# Shaping a minibinder against a VapC family toxin

The target is a VapC family toxin of a type II toxin-antitoxin system from Pseudomonadota.

Target sequence: MTEQAPALQLAISRLTWLEARVGPMKQKQAGLLQAYDGFFARPDLIWVELNRDVVELATAIRVRHGLRTPDALQAASCLQLGETHRFMTGDATFQRVAGLQVEYLN

Starting binder: DKEKKKKELAKEIAKYFSQLNLFVIYKNADKKEIRKLYEEIAVDAIQRYLKVEDLDFSKEEIKKILEE

Structure prediction before any mutation:
Amino acid sequence: MTEQAPALQLAISRLTWLEARVGPMKQKQAGLLQAYDGFFARPDLIWVELNRDVVELATAIRVRHGLRTPDALQAASCLQLGETHRFMTGDATFQRVAGLQVEYLN
Amino acid sequence: DKEKKKKELAKEIAKYFSQLNLFVIYKNADKKEIRKLYEEIAVDAIQRYLKVEDLDFSKEEIKKILEE
């Protein structure tokens, strides 16, 4: 059985799994943590793993643009998707990364 | 007030969600379509949290709250 890929696909880094859960776990916000876990279980969500290629690209990004390691990993993860991507973020720091198509959310 | 508390909770979750870094893979989609997808994802996340708290809000109700 084959389905045609949708015009828009949602992807997320495994690092986002970690980052989203740290705060709620520290503050014992079980409801918020469960809501994130439900979101992460979406069948239409494409996961980008933190593999060697991502790490190598993140290293280059950190050297070239001075991003902190977590930010460089996020940028590298998104760039693995190819040129037809959009990086959705509320953090303006990402706008300086060459080749990253940033959609700034404020 | 119970209704005000729900509204503030929905906005707080939207704030946490906006701090996540999400990626969109697209083919010939414009900025409006990409932002609409993001809104739909944020509304879905908020609805899931509210349902965990035994608060059944429709996605349309949540969308209206966020527009305020």

All structures and binding effects here are model predictions, not experimental findings.

## The strand and its flanking helices

Does swapping the binder's F to I at position 23 and V to I at position 24 disrupt association with the target? No, predicted association improves, and this variant becomes the incumbent, the design to beat. Both strand positions keep their backbone hydrogen bonds, to target A11 and R86 respectively. I23 touches fewer residues than the ring did but still nestles against target C78, L81 and F87, while I24 stays on target M88. Isoleucine's preference for strands may help, though neither swap is tested alone.

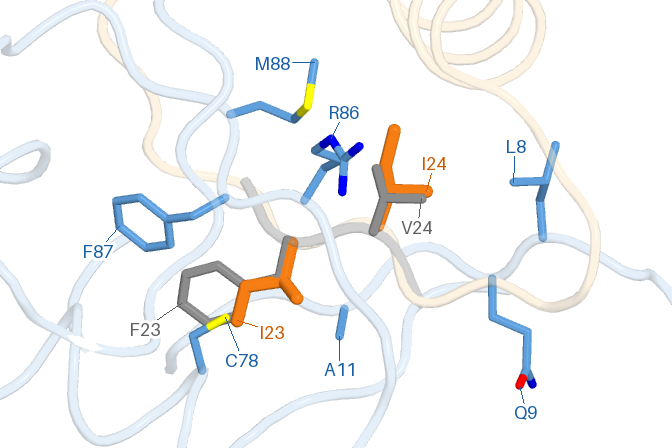
F to I at position 23 and V to I at position 24 near target A11, C78, F87 and M88, with old side chains gray, new ones orange and target residues blue. Here and below, any dashes link polar atoms that lie close in one sampled model; some don't hold up in repeat predictions, and the text doesn't count them.

If L to T at position 20 and Y to L at position 38 were made, would you expect a stronger or weaker binder? Far weaker, by prediction, with no reliable bound arrangement. In the incumbent, first-helix L20 rests on target T16, A20 and Y36, and second-helix Y38 covers target M88 and L105. Smaller side chains may leave either greasy patch underfilled.

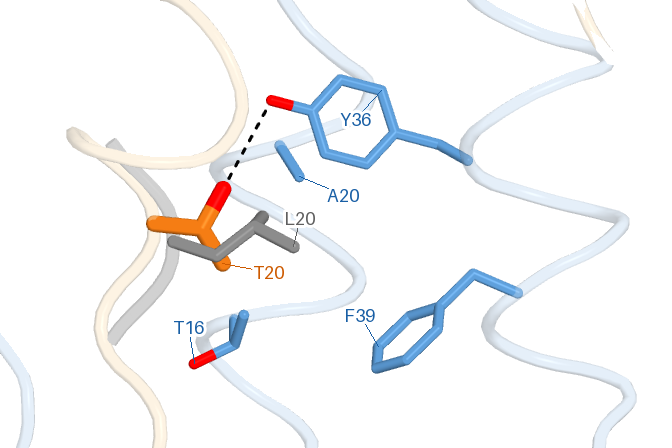
L to T at position 20, near target T16, A20 and Y36.

Would F to M at position 17, A to V at position 29 and Y to N at position 38 strengthen the grip? No, the predicted grip is much weaker, and the binder again cannot be placed reliably. The incumbent's F17 lies on target F39, while its loop residue A29 only grazes target L8. Losing Y38 is common to both setbacks, which suggests its ring matters without proving it.

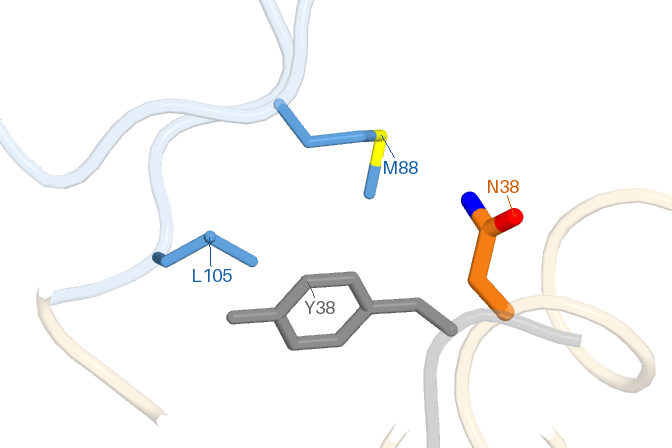
Y to N at position 38, overlaid on the earlier design's pose, beside target M88 and L105.

Does A to F at position 45 disrupt association? No, the model favors it, and this variant takes over as incumbent. On the second helix, alanine scarcely reached target F39. Phenylalanine spans target L32, A35, Y36 and F39, probably filling vacant hydrophobic space.

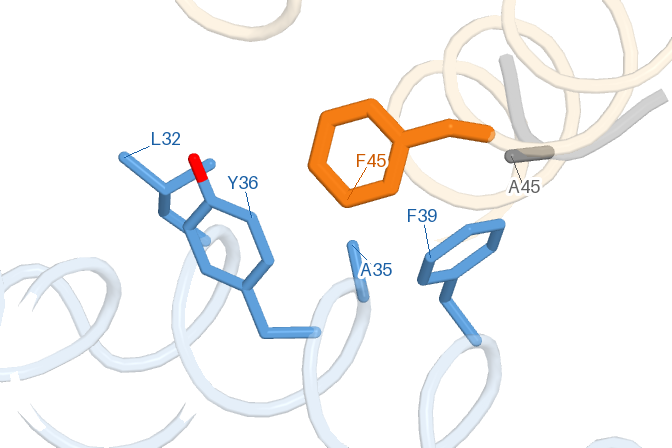
A to F at position 45, among target L32, A35, Y36 and F39.

With I to L at position 23, is the binder stronger or weaker? Much weaker in the prediction, so I23 stays. Leucine keeps the backbone bond and existing neighbors, even adding target I12 and S77, so the contacts do not explain the drop. Perhaps this strand site prefers branching next to the backbone, which both leucine and the original phenylalanine lack.

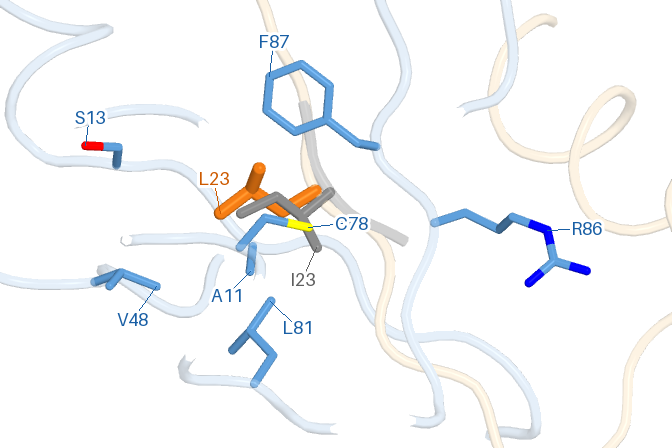
I to L at position 23, near target A11, C78, L81 and F87.

## The second helix and nearby sites

Would E to Y at position 33, I to L at position 34 and F to S at position 45 tighten the grip? No, the modelled grip weakens sharply, and the incumbent stands. Binder Y33 settles onto target L8, but L34 also turns there, abandoning target R86 and M88. Small, polar S45 gives up nearly all the ring's contacts. Either loss of packing could contribute.

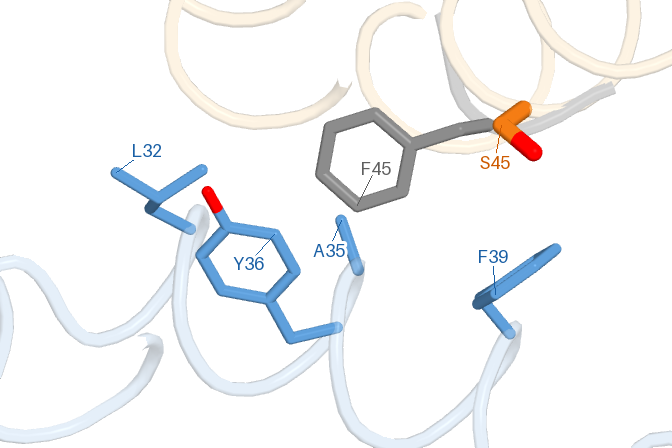
F to S at position 45, facing target L32, A35, Y36 and F39.

Do K to E at position 27, F to M at position 45 and R to G at position 48 disrupt association? Yes, predicted association suffers badly, and none is kept. Loop position 27 loses its backbone bond to target A7, and M45 reaches only target Y36 and F39. G48 gives up arginine's hold on target G38 and F39, and glycine may also loosen the helix.

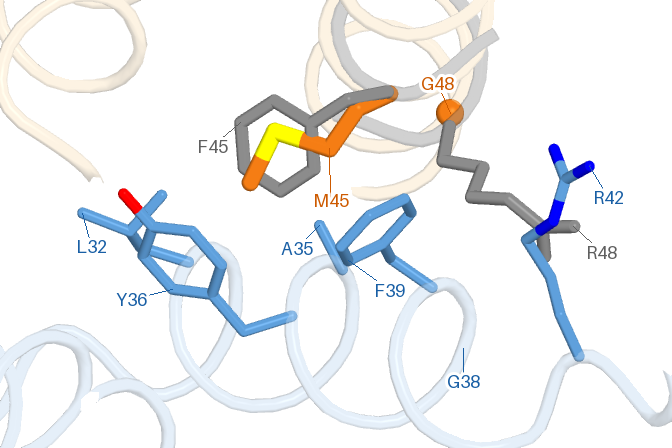
F to M at position 45 and R to G at position 48, near target Y36, G38 and F39.

Would you call the binder stronger or weaker after F to V at position 17 and D to S at position 44? Neither; it is predicted to match the incumbent, which remains. V17 loses touch with target F39, and S44 drops the salt bridge to target R42. Both contacts seem dispensable, though binder L20 shifts onto target F39 and may compensate.

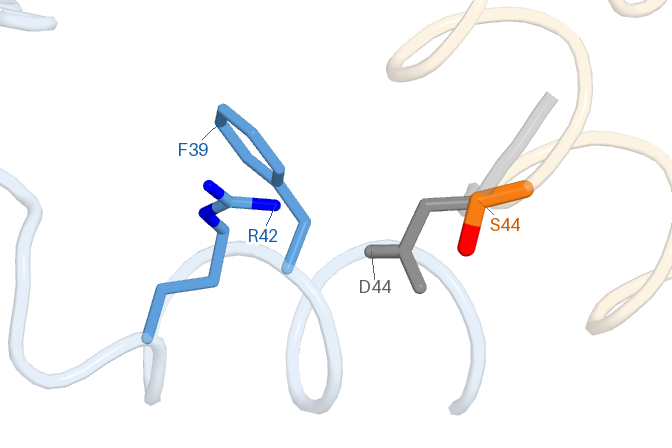
D to S at position 44, near target F39 and R42.

Would F to V at position 45 strengthen the grip? No, predicted binding stays roughly level, and F45 is retained. Valine lets go of target L32 and A35 but still meets Y36 and F39. Reaching those two aromatics, as alanine could not, may be enough.

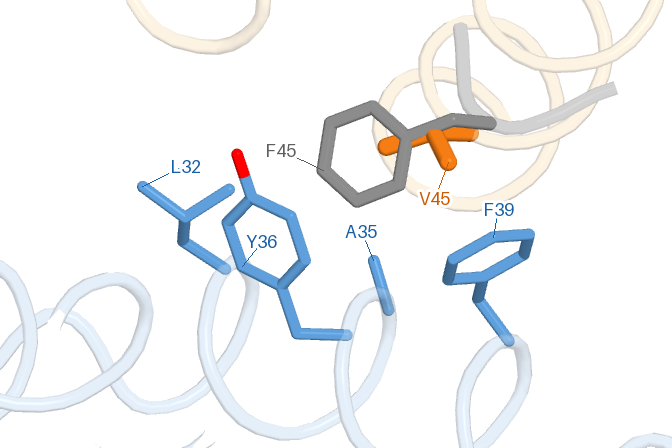
F to V at position 45, facing target L32, A35, Y36 and F39.

## The strand's end and its surroundings

Does Y to V at position 26 disrupt association? No, computed association is essentially unaffected, and the incumbent holds. Valine loses tyrosine's packing and hydrogen bond with target R86, but keeps the backbone bond to target T84 and still touches target L8 and H85. The ring appears optional.

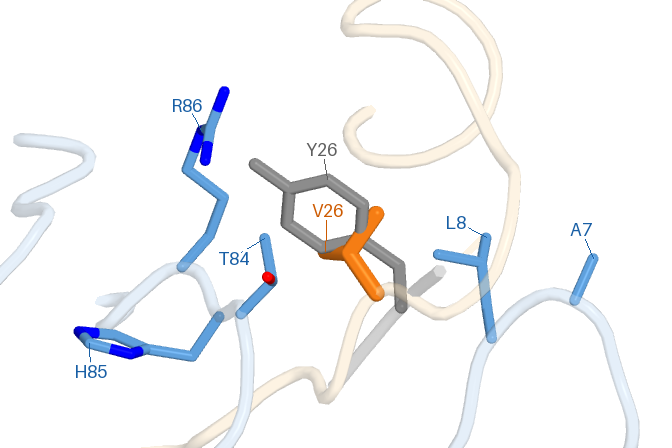
Y to V at position 26, near target L8, T84, H85 and R86.

Do K to R at position 27 and K to N at position 31 make a stronger or weaker binder? Neither; the prediction is comparable, so both lysines stay. R27 keeps the backbone bond to target A7. Early in the second helix, N31 trades a salt bridge with target E103 for a hydrogen bond to target R86, apparently an even exchange.

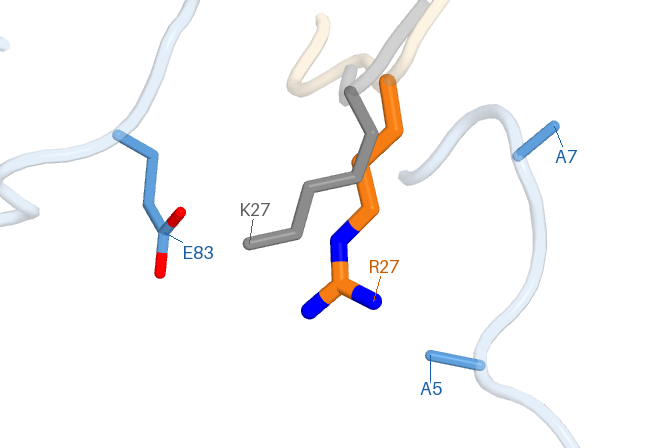
K to R at position 27, near target A5, A7 and E83.

Would F to W at position 17, K to L at position 27 and R to V at position 35 improve the grip? No, the predicted grip is far weaker, and the variant is dropped. W17 adds target Y36 to its F39 contact, and L27 keeps the backbone bond. V35, however, loses arginine's salt bridge to target E103 and hydrogen bond to the backbone of target Y104. That is a plausible cause, though tryptophan's bulk could also matter.

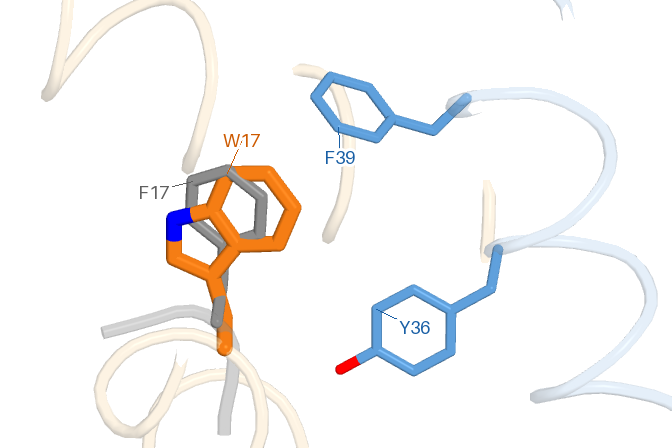
F to W at position 17, beside target Y36 and F39.

Does I to V at position 41 disrupt association? No, the model sees little difference, and I41 stays. The shorter side chain still reaches target L10 and F39 from the second helix, so the extra carbon seems unnecessary.

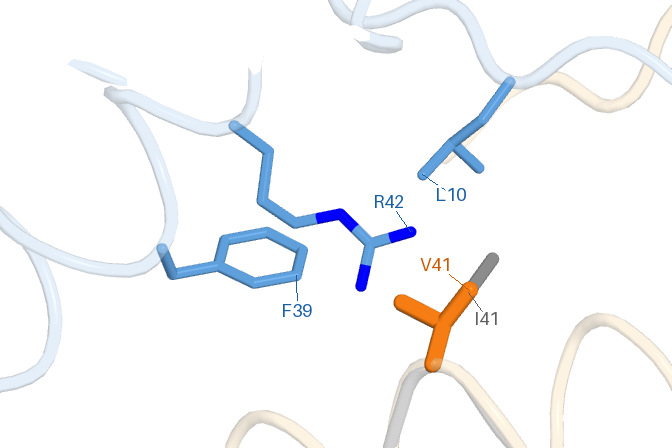
I to V at position 41, near target L10, F39 and R42.

Is the binder stronger or weaker with E to D at position 33? Neither, by prediction, and the incumbent is unchanged. Both acids merely brush target L8, so shortening this helix side chain alters little.

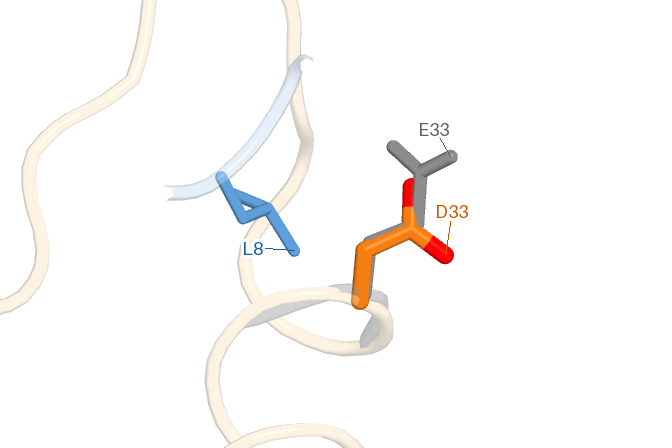
E to D at position 33, near target L8.

## The rim of the interface

Would S to N at position 18, Y to F at position 26 and V to F at position 52 strengthen the grip? Yes, predicted binding strengthens, making this the incumbent. On the first helix, S18 hardly met the target, whereas N18 forms a backbone bond with target G90 and leans on target L105. F26 keeps tyrosine's packing without its hydrogen bond to target R86. On the second helix, F52 adds target A30 to valine's G31 and Q34 contacts. Broader coverage may explain the gain, but no single swap can be credited.

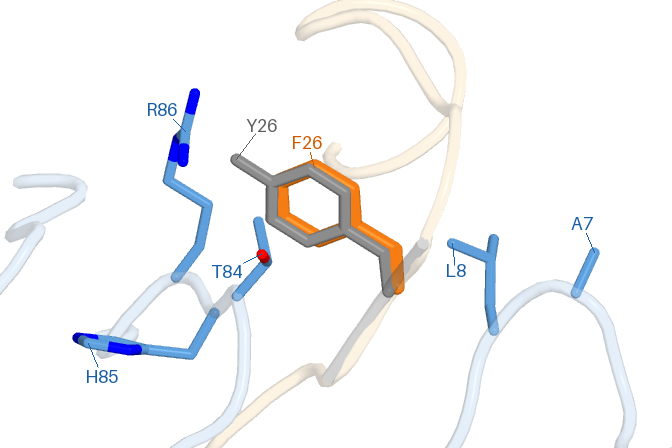
Y to F at position 26, near target L8, T84, H85 and R86.

Do F to E at position 26, E to D at position 33 and F to L at position 52 disrupt association? Yes, predicted association weakens, so the incumbent stays. E26 gains a salt bridge to target R86 but no longer packs against it. L52 leaves target A30 and G31 for Q34 and A35, and binder N18 loses its contacts. D33 still only skims target L8 and was neutral alone, so the other two swaps are likelier causes.

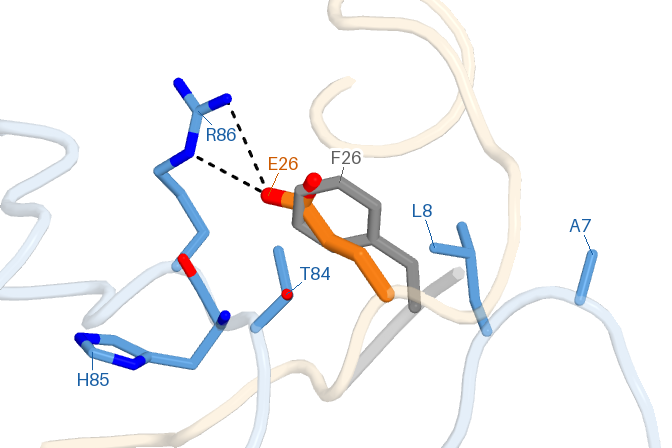
F to E at position 26, near target L8, T84, H85 and R86.

Would Y to F at position 16 leave a stronger or weaker binder? Neither; predicted binding is comparable, and Y16 is kept. Either ring rests on target L32 from the first helix, suggesting the hydroxyl contributes little.

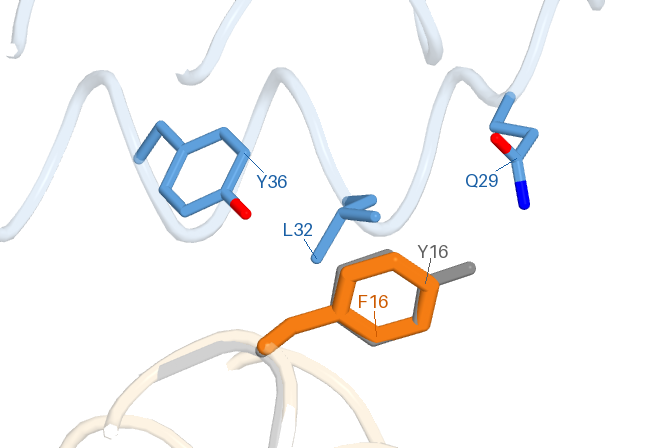
Y to F at position 16, near target Q29, L32 and Y36.

## What this target wants

The best design carries N18, I23, I24, F26, F45 and F52, and is predicted to bind far better than the start, with a confidently modelled interface.

Its sequence: DKEKKKKELAKEIAKYFNQLNLIIIFKNADKKEIRKLYEEIAVDFIQRYLKFEDLDFSKEEIKKILEE

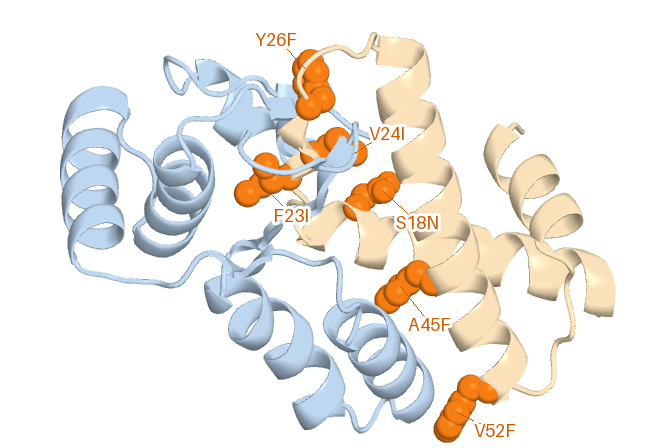
The whole final complex, with the target pale blue, the binder pale orange and side chains that differ from the start as orange spheres.

The predictions favor a hydrophobic binder strand at positions 23 to 26, paired through its backbone with target Q9, A11, T84 and R86. Position 23 is the clearest demand: isoleucine is preferred, and even leucine is costly. On the second helix, position 45 wants a hydrophobic side chain that reaches the target's Y36 and F39 patch, with phenylalanine and valine both serving.

Evidence from combined swaps also favors keeping binder L20 and I34, the Y38 ring over target M88 and L105, R35 against target E103, and R48 along the target's helix. N18, F26 and F52 help as a set. Binder positions 16, 33 and 41 tolerate conservative swaps, and the salt bridges from K31 and D44 appear expendable. The predictions argue against small polar residues at the hydrophobic anchors, and against assuming that extra contacts or a new salt bridge mean a better binder.